# Nanobody mutations against an AefR-like transcriptional repressor

Target, the AefR-like transcriptional repressor from Chelatococcus asaccharovorans: MFLQRAVIGVVPRFPAIGAAIFESGPRALTERLAKLLAEAHEAGRLRVANPALAAVQFLSIVRGDLDIRGLLLPATPPRRAEIDAQIEAAIELFLHFYGPSEP

Starting nanobody, numbered sequentially like the target: QVQLVESGGGSVQAGGSLRLSCAASGTTSSLFAMGWFRQAPGKEREGVAALILVFEYPYYADSVKGRFTVSLDNAKNTVYLQMNSLKPEDTALYYCAAVNYYIRGPLDPSKYRYWGQGTQVTVSA

Modelled complex:
């Protein structure tokens, strides 16, 4: 699964996401992430008005074009460094929007 | 109203290991990031490792990648720094720090609001 391949690159850097994949697969990953984001919102660690939407957004930006590249260019898989850079950029983008503002 | 208490410092020979702990108390539910910083005599304080708490997402200084691991015990509000393959240049006073809002540059000590008092790590040749 292309989603699983992109997410496998995330697992060493995201223990909570790795646990969700291990437990229940891709649909459950989105639901587990939404729950994590809702709990973070309640705690004040993030500002997430719509946790289900935010979970989809996060996975979309982490995935980027890796799924379609796997289909169209199967002989040239993305390098580990490229996957890492996409993950870091996705996290920065996500936290910039959903992180709590300095008072 | 966040207090941070470091522990686990000490003296070891080069090649040895230590595990630092940073227990957070007070209004810790909204903490965004926690990090480990160090200061050797005559040098500026520098970032070692940091964790974005909601994702447990780590950042490491290049000098410690592959040797140090930062982790979180959410139930205890405690962040750990596992330091393996220690070198004499790792000798420093190690500080835990935290911040309760989004920051860019999680290894930048100027971004952090709450600080512990530090725990000494000494690595002999």
């Amino acid at each position: 699964m292309f989603l699983q391949r992109a997410v496998i690159g995330v697992v060493p850097r995201f223990p909570a996401i790795g646990a969700a994949i291990f437990e229940s697969g891709p649909r459950a990953l989105t639901e587990r992430l939404a729950k994590l984001l809702a709990e973070a919102h309640e705690a004040g660690r993030l500002r997430v008005a719509n946790p289900a939407l935010a979970a989809v957004q996060f996975l979309s930006i982490v995935r980027g074009d890796l799924d379609i590249r796997g289909l169209l260019l199967p002989a040239t898989p993305p390098r580990r460094a490229e996957i890492d850079a996409q993950i870091e950029a996705a996290i920065e983008l996500f936290l910039h929007f959903y992180g709590p503002s300095e008072p | 109203q966040v207090q941070l208490v470091e522990s686990g410092g000490g003296s070891v020979q080069a090649g040895g290991s230590l595990r630092l702990s940073c227990a957070a108390s007070g209004t810790t539910s909204s903490l965004f990031a926690m990090g480990w910083f160090r200061q050797a005599p005559g040098k500026e304080r520098e970032g070692v490792a940091a964790l974005i708490l909601v994702f447990e997402y780590p950042y490491y200084a290049d000098s410690v990648k592959g040797r140090f691991t930062v982790s979180l015990d959410n139930a205890k509000n405690t962040v750990y720094l596992q330091m393996n393959s220690l070198k004499p240049e790792d000798t420093a006073l190690y500080y835990c720090a935290a911040v309760n809002y989004y920051i860019r540059g999680p290894l930048d000590p100027s971004k952090y609001r709450y600080w512990g008092q530090g725990t000494q790590v000494t690595v002999s040749a």

All structures and outcomes here were computed, and no affinity was measured.

## Trial 1: Y to F at position 59

Y to F at CDR2 position 59, when placed in the starting design, shifted predicted binding unfavorably. Y59 had grazed target I91, whereas F59 made no steady contact, and binder S30 lost its packing on target G44. The hydroxyl may have helped seat this edge of the interface.

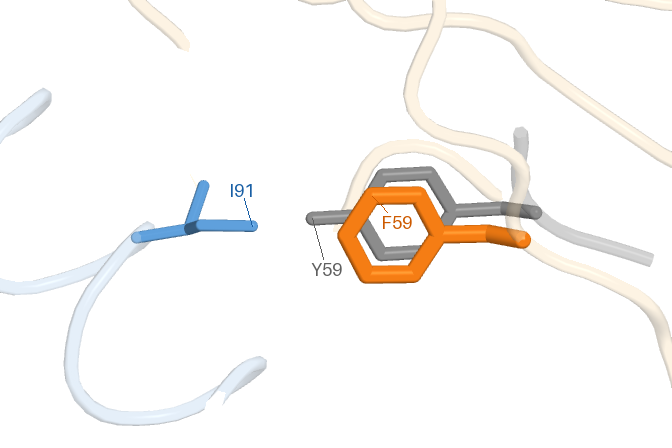
Y to F at position 59 near target I91, with the old side chain gray, the new one orange and the target's residues blue. Throughout, dashed lines are the polar contacts of just the one model drawn; a bond that most other predictions lack is treated as absent in the text.

## Trial 2: Y to K at position 101

The variant with Y to K at CDR3 position 101 lost much of its predicted affinity. Y101 had lain against S101, E102 and P103 at the target's C-terminus, and the variant could not be placed reliably. A flexible lysine probably could not replace the ring's broad surface, despite the nearby acid.

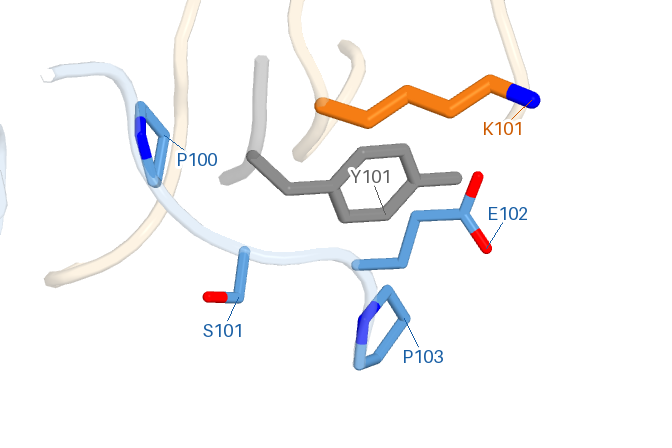
Y to K at position 101, with target P100, S101, E102 and P103.

## Trial 3: E to L at position 56

E to L at CDR2 position 56 appeared to impair modelled binding. Both side chains only brushed target R13, while binder I52 lost contact with target L95. Removing a negative charge near an arginine may have mattered, but the contacts did not settle the cause.

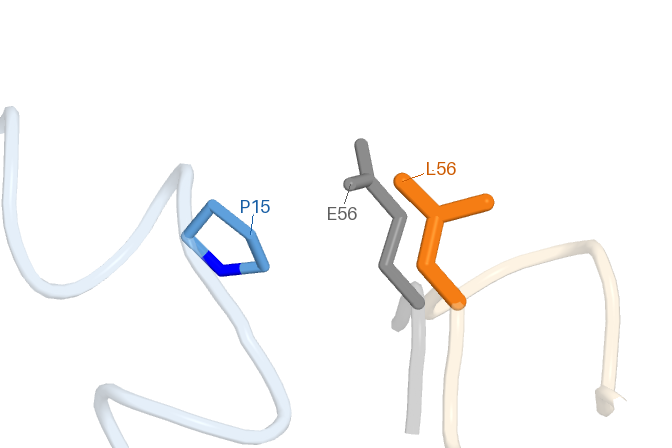
E to L at position 56, with target P15.

## Trial 4: F to Y at position 55, N to Y at position 100

When F to Y at position 55 and N to Y at position 100 were introduced, the predicted complex was much weaker, with no dependable binding mode. F55, in CDR2, had filled a hydrophobic pocket of target F14, L36, L37, F58, F94 and L95, while N100, in CDR3, had hardly reached target P100. Burying a hydroxyl in that pocket could be costly, though neither mutation was tested alone.

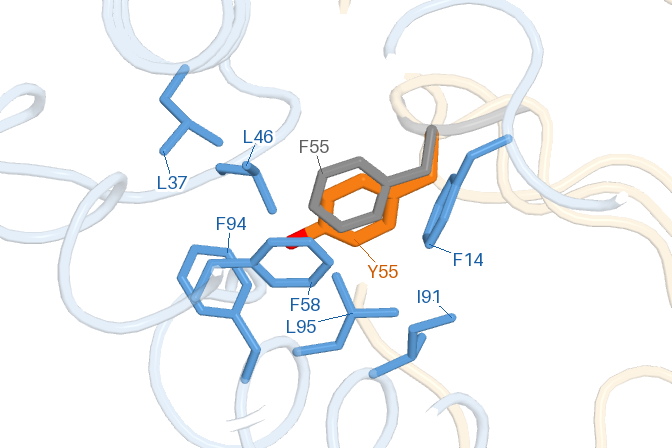
F to Y at position 55, with the variant laid onto the earlier design's pose beside target F14, L37, L46, F58, I91, F94 and L95.

## Trial 5: F to Y at position 55, Y to P at position 59

F to Y at position 55 with Y to P at position 59 shifted predicted binding very unfavorably. The model gave no trustworthy arrangement to replace F55's pocket contacts or Y59's light touch on target I91. The repeated tyrosine was a suspect, but proline could also have distorted the backbone flanking CDR2.

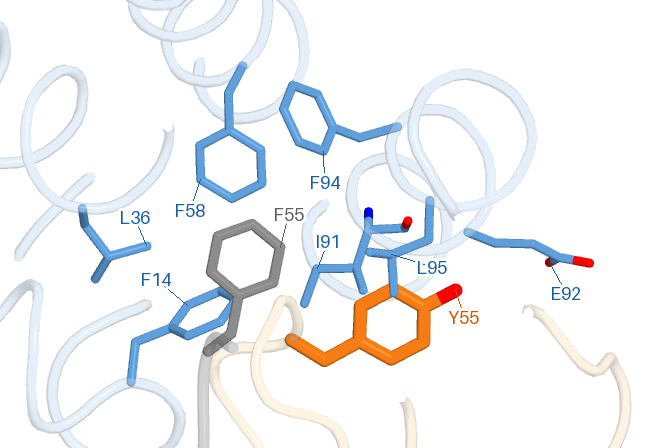
F to Y at position 55, with the variant laid onto the earlier design's pose beside target F14, L36, F58, I91, E92, F94 and L95.

## Trial 6: F to V at position 55, Y to P at position 101

The variant with F to V at position 55 and Y to P at position 101 suffered a large loss of predicted affinity and could not be confidently positioned. One ring had occupied the target's pocket and the other had covered its tail. Either smaller replacement could have removed needed packing.

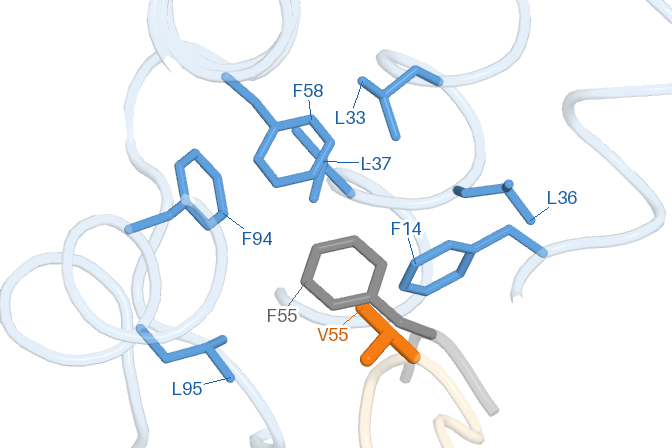
F to V at position 55, with target F14, L33, L36, L37, F58, F94 and L95.

## Trial 7: S to T at position 29

S to T at CDR1 position 29 appeared to have little or no effect on modelled binding. S29 had made a backbone hydrogen bond to target R45, whereas T29 only skimmed target A43 and R45. That bond seemed dispensable here, and the starting design remained the current lead.

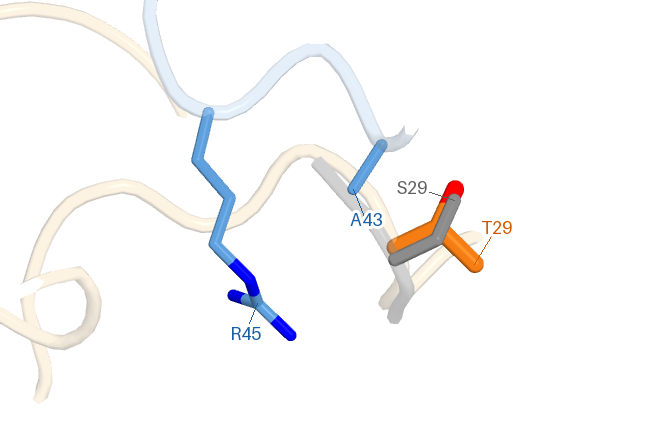
S to T at position 29, with target A43 and R45.

## Trial 8: F to W at position 55

When F to W at position 55 was introduced, the predicted complex was far weaker, and its geometry was uncertain. With no second mutation, the loss could be assigned to this position. Tryptophan was probably too bulky for the target pocket that had enclosed phenylalanine.

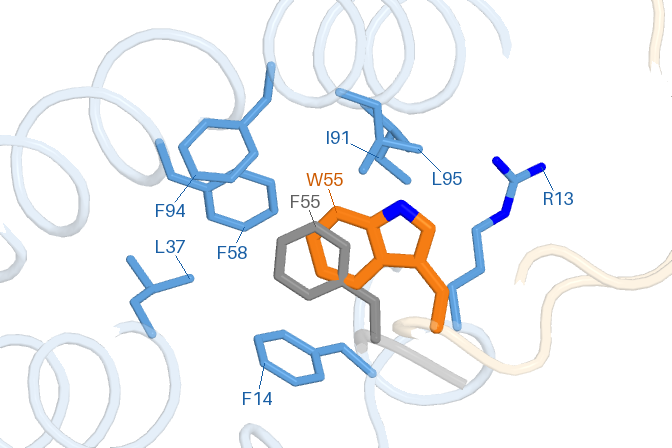
F to W at position 55, with target R13, F14, L37, F58, I91, F94 and L95.

## Trial 9: S to D at position 30, F to I at position 55

S to D at position 30 with F to I at position 55 shifted predicted binding sharply downward, leaving no reliable placement. S30, in CDR1, had rested on target G44, where a charge might have clashed with the loop's backbone carbonyls. Branched isoleucine might equally have fitted F55's pocket poorly.

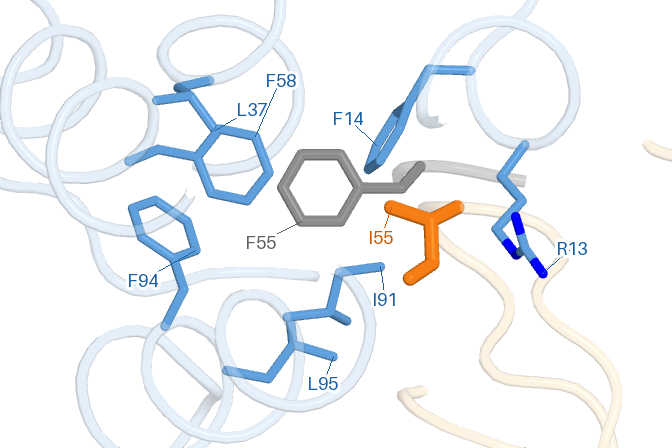
F to I at position 55, with target R13, F14, L37, F58, I91, F94 and L95.

## Trial 10: F to I at position 32

The variant with F to I at CDR1 position 32 gained predicted affinity and became the current lead. F32 had packed on target L95, while I32 met target P100. Binder S29 traded its bond to target R45 for one to the backbone of A43, and S30 left target G44. Binder I52 moved from target L95 to I91, and F55 reached target L33. The smaller side chain may have let the loops settle differently.

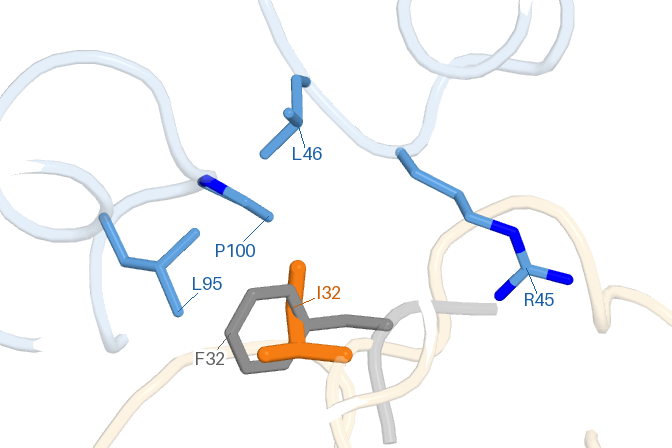
F to I at position 32, with target R45, L46, L95 and P100.

## Trial 11: S to T at position 30, L to I at position 53

S to T at position 30 with L to I at position 53 appeared to improve modelled binding, and both joined I32 in the current lead. T30 restored packing on target G44, and binder S29 regained its backbone bond to target R45. I53, in CDR2, only grazed that arginine, as leucine had. Threonine's extra methyl group offered a plausible explanation, but neither mutation was isolated.

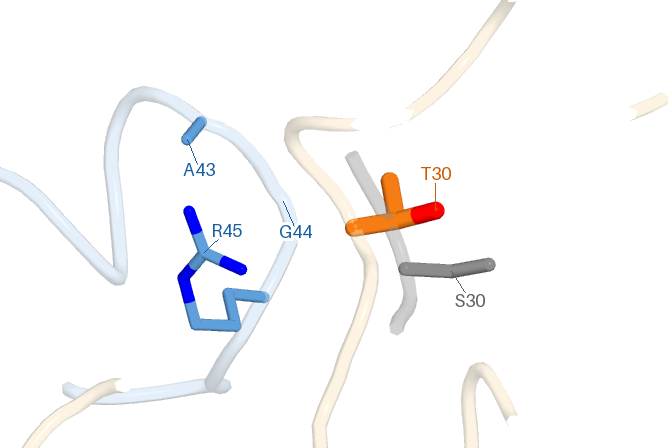
S to T at position 30, with target A43, G44 and R45.

## Trial 12: F to L at position 55, Y to I at position 102

When F to L at position 55 and Y to I at position 102 were introduced, the predicted complex was weaker. L55 kept target F58 and I91 but exchanged L33 and F94 for L3. In CDR3, I102 kept tyrosine's contacts with target L95 and H96 and its backbone bond to P100, left E92, and packed along G99 to S101. Poorer filling of the pocket may have contributed, though either mutation could have been responsible.

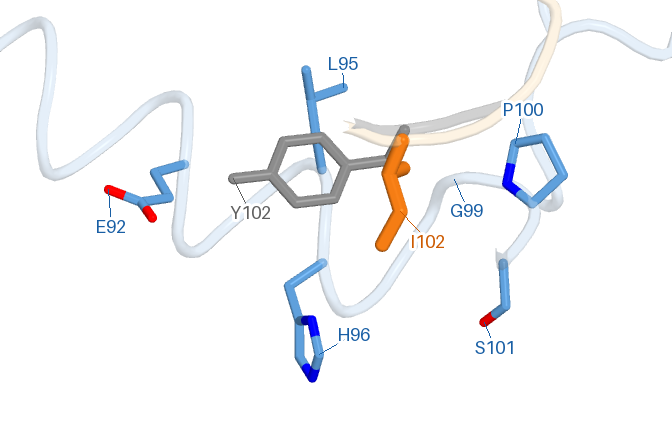
Y to I at position 102, with target E92, L95, H96, G99, P100 and S101.

## Trial 13: V to Y at position 54, R to Y at position 104

V to Y at position 54 with R to Y at position 104 shifted predicted binding strongly for the worse, and no convincing complex emerged. V54, in CDR2, had packed on target L46, and R104, in CDR3, had formed a salt bridge with target E92. Crowding at the first site, loss of charge at the second, or both could explain this.

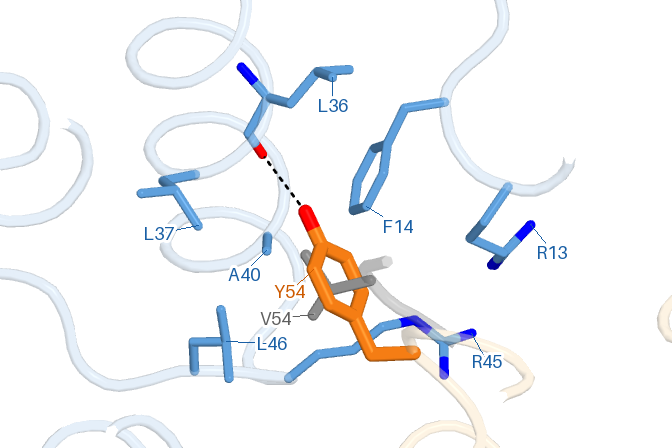
V to Y at position 54, with target R13, F14, L36, L37, A40, R45 and L46.

## Trial 14: Y to R at position 59

The variant with Y to R at position 59 lost predicted affinity. In the current lead, Y59 packed on target E88, and R59 kept that contact while adding a salt bridge. The ion pair perhaps did not repay the cost of desolvating and ordering arginine. With trial 1, this suggested that both ring and hydroxyl were useful.

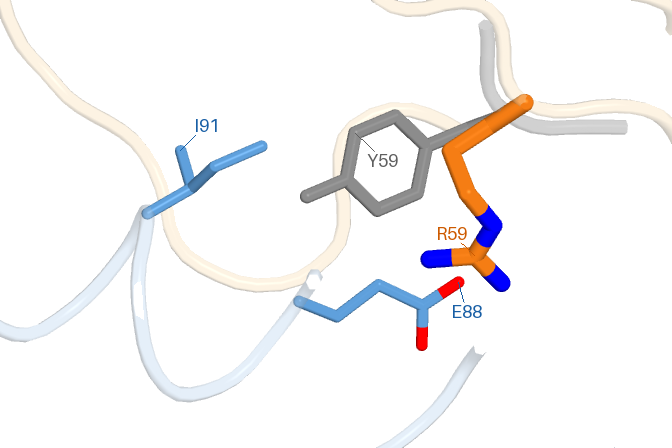
Y to R at position 59, with target E88 and I91.

## Trial 15: V to M at position 54

V to M at position 54 appeared to impair modelled binding. M54 kept valine's contact with target L46 and extended to L37 and A40, so contacts alone did not explain the loss. Compact valine may have suited the space better than a longer, more flexible chain.

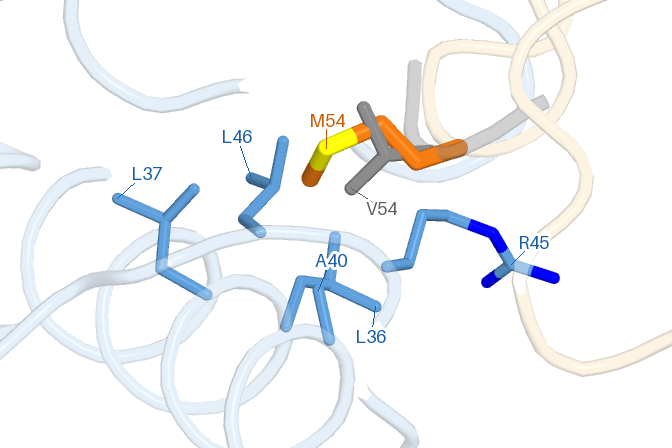
V to M at position 54, with target L36, L37, A40, R45 and L46.

## Trial 16: Y to R at position 57, Y to W at position 102

When Y to R at position 57 and Y to W at position 102 were introduced, the predicted complex was weaker. Y57, in CDR2, had packed on target I87, E88 and I91 and hydrogen-bonded to E88. R57 salt-bridged to target E88, bonded to the backbone of R13, and packed on F14 and I91.

W102 packed on target I91, E92 and L95 but lost H96 and the backbone bond to P100. Binder Y59 gained a hydrogen bond to target E88, while I52 left target I91. The new polar contacts may not have offset the lost packing and backbone pairing.

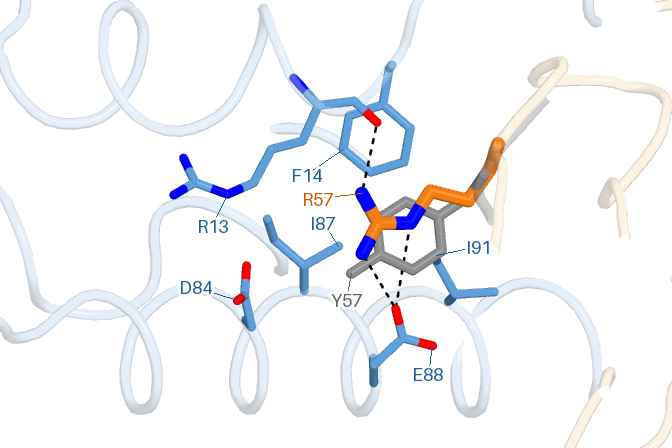
Y to R at position 57, with target R13, F14, D84, I87, E88 and I91.

## Trial 17: I to T at position 52

I to T at CDR2 position 52 shifted predicted binding unfavorably. I52 had spanned target I91 and L95, whereas T52 reached only L95. Binder V54 picked up target R45 and F55 picked up L95, but the smaller, polar threonine probably covered this hydrophobic helix face less well.

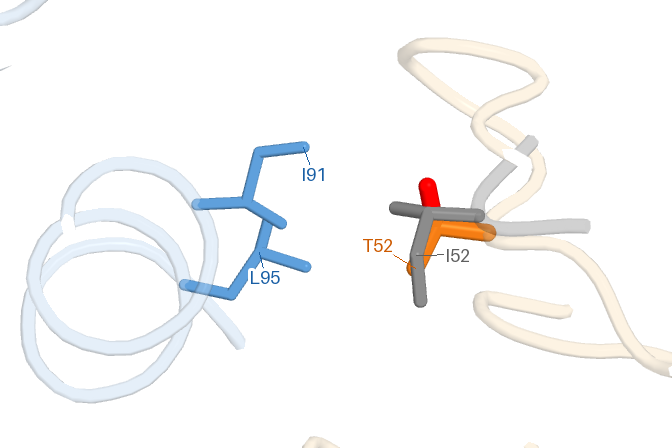
I to T at position 52, with target I91 and L95.

## Trial 18: Y to R at position 102

The variant with Y to R at position 102 gained predicted affinity and became the current lead. R102 gave up target E92 but kept L95, H96 and the backbone bond to P100. It added packing along target G99 to S101 and hydrogen bonds to S101 and the backbone of H96. Isoleucine had packed similarly in trial 12, so arginine's hydrogen bonds at the helix end were a plausible source of the gain.

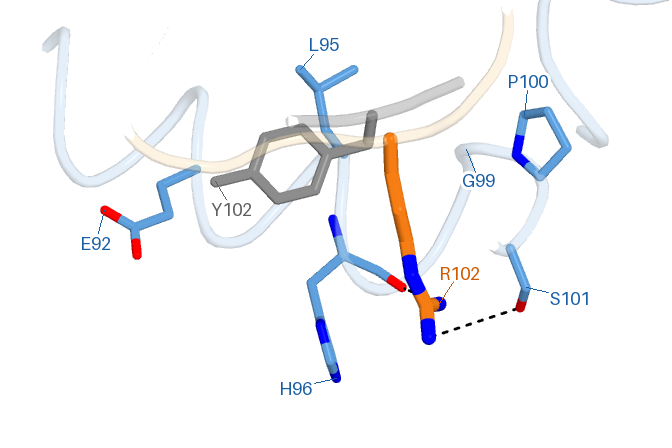
Y to R at position 102, with target E92, L95, H96, G99, P100 and S101.

## Trial 19: N to L at position 100, R to Y at position 102

N to L at position 100 with R to Y at position 102 appeared to impair modelled binding. L100, like asparagine, scarcely met target P100. Y102 packed only on target E92 and L95, without arginine's hydrogen bonds, and binder F55 gained target L95 as I52 lost it. The result agreed with trial 18, although leucine's share was unknown.

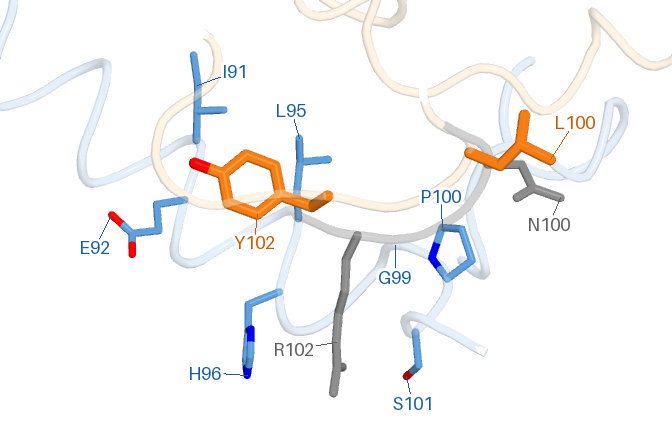
R to Y at position 102, accompanied by N to L at position 100, with target I91, E92, L95, H96, G99, P100 and S101.

## The resulting design

The best design came from trial 18 and carried S to T at position 30, F to I at 32, L to I at 53 and Y to R at 102. Its interface was modelled with confidence, and its predicted binding was far better than at the start.

Final sequence: QVQLVESGGGSVQAGGSLRLSCAASGTTSTLIAMGWFRQAPGKEREGVAALIIVFEYPYYADSVKGRFTVSLDNAKNTVYLQMNSLKPEDTALYYCAAVNYRIRGPLDPSKYRYWGQGTQVTVSA

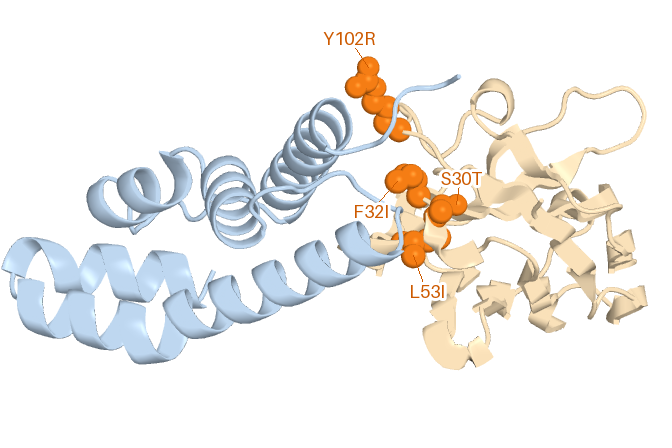
The whole final complex, with the target pale blue, the binder pale orange and side chains that differ from the start as orange spheres.

## What the target wants from a binder

The predictions favored a hydrophobic CDR2 core, with F55 against target L33, F58, I91 and F94, compact V54 on target L46, and I52 across target I91 and L95. Binder Y57 and Y59 flanked it at target E88.

Along the target's A43 to R45 stretch, they favored backbone hydrogen bonds from binder S29 and L31, with T30, I32 and I53 packing alongside. In CDR3, they favored aromatic Y101 on the target's tail and hydrogen-bonding R102 at the helix end. Binder R104 paired with target E92, though its contribution was never isolated.

The predictions argued against replacing F55, although only tryptophan was tested alone. They also disfavored enlarging V54, making I52 polar, putting leucine at 56 or lysine at 101, and trading the CDR2 tyrosines for arginines, even when a salt bridge resulted.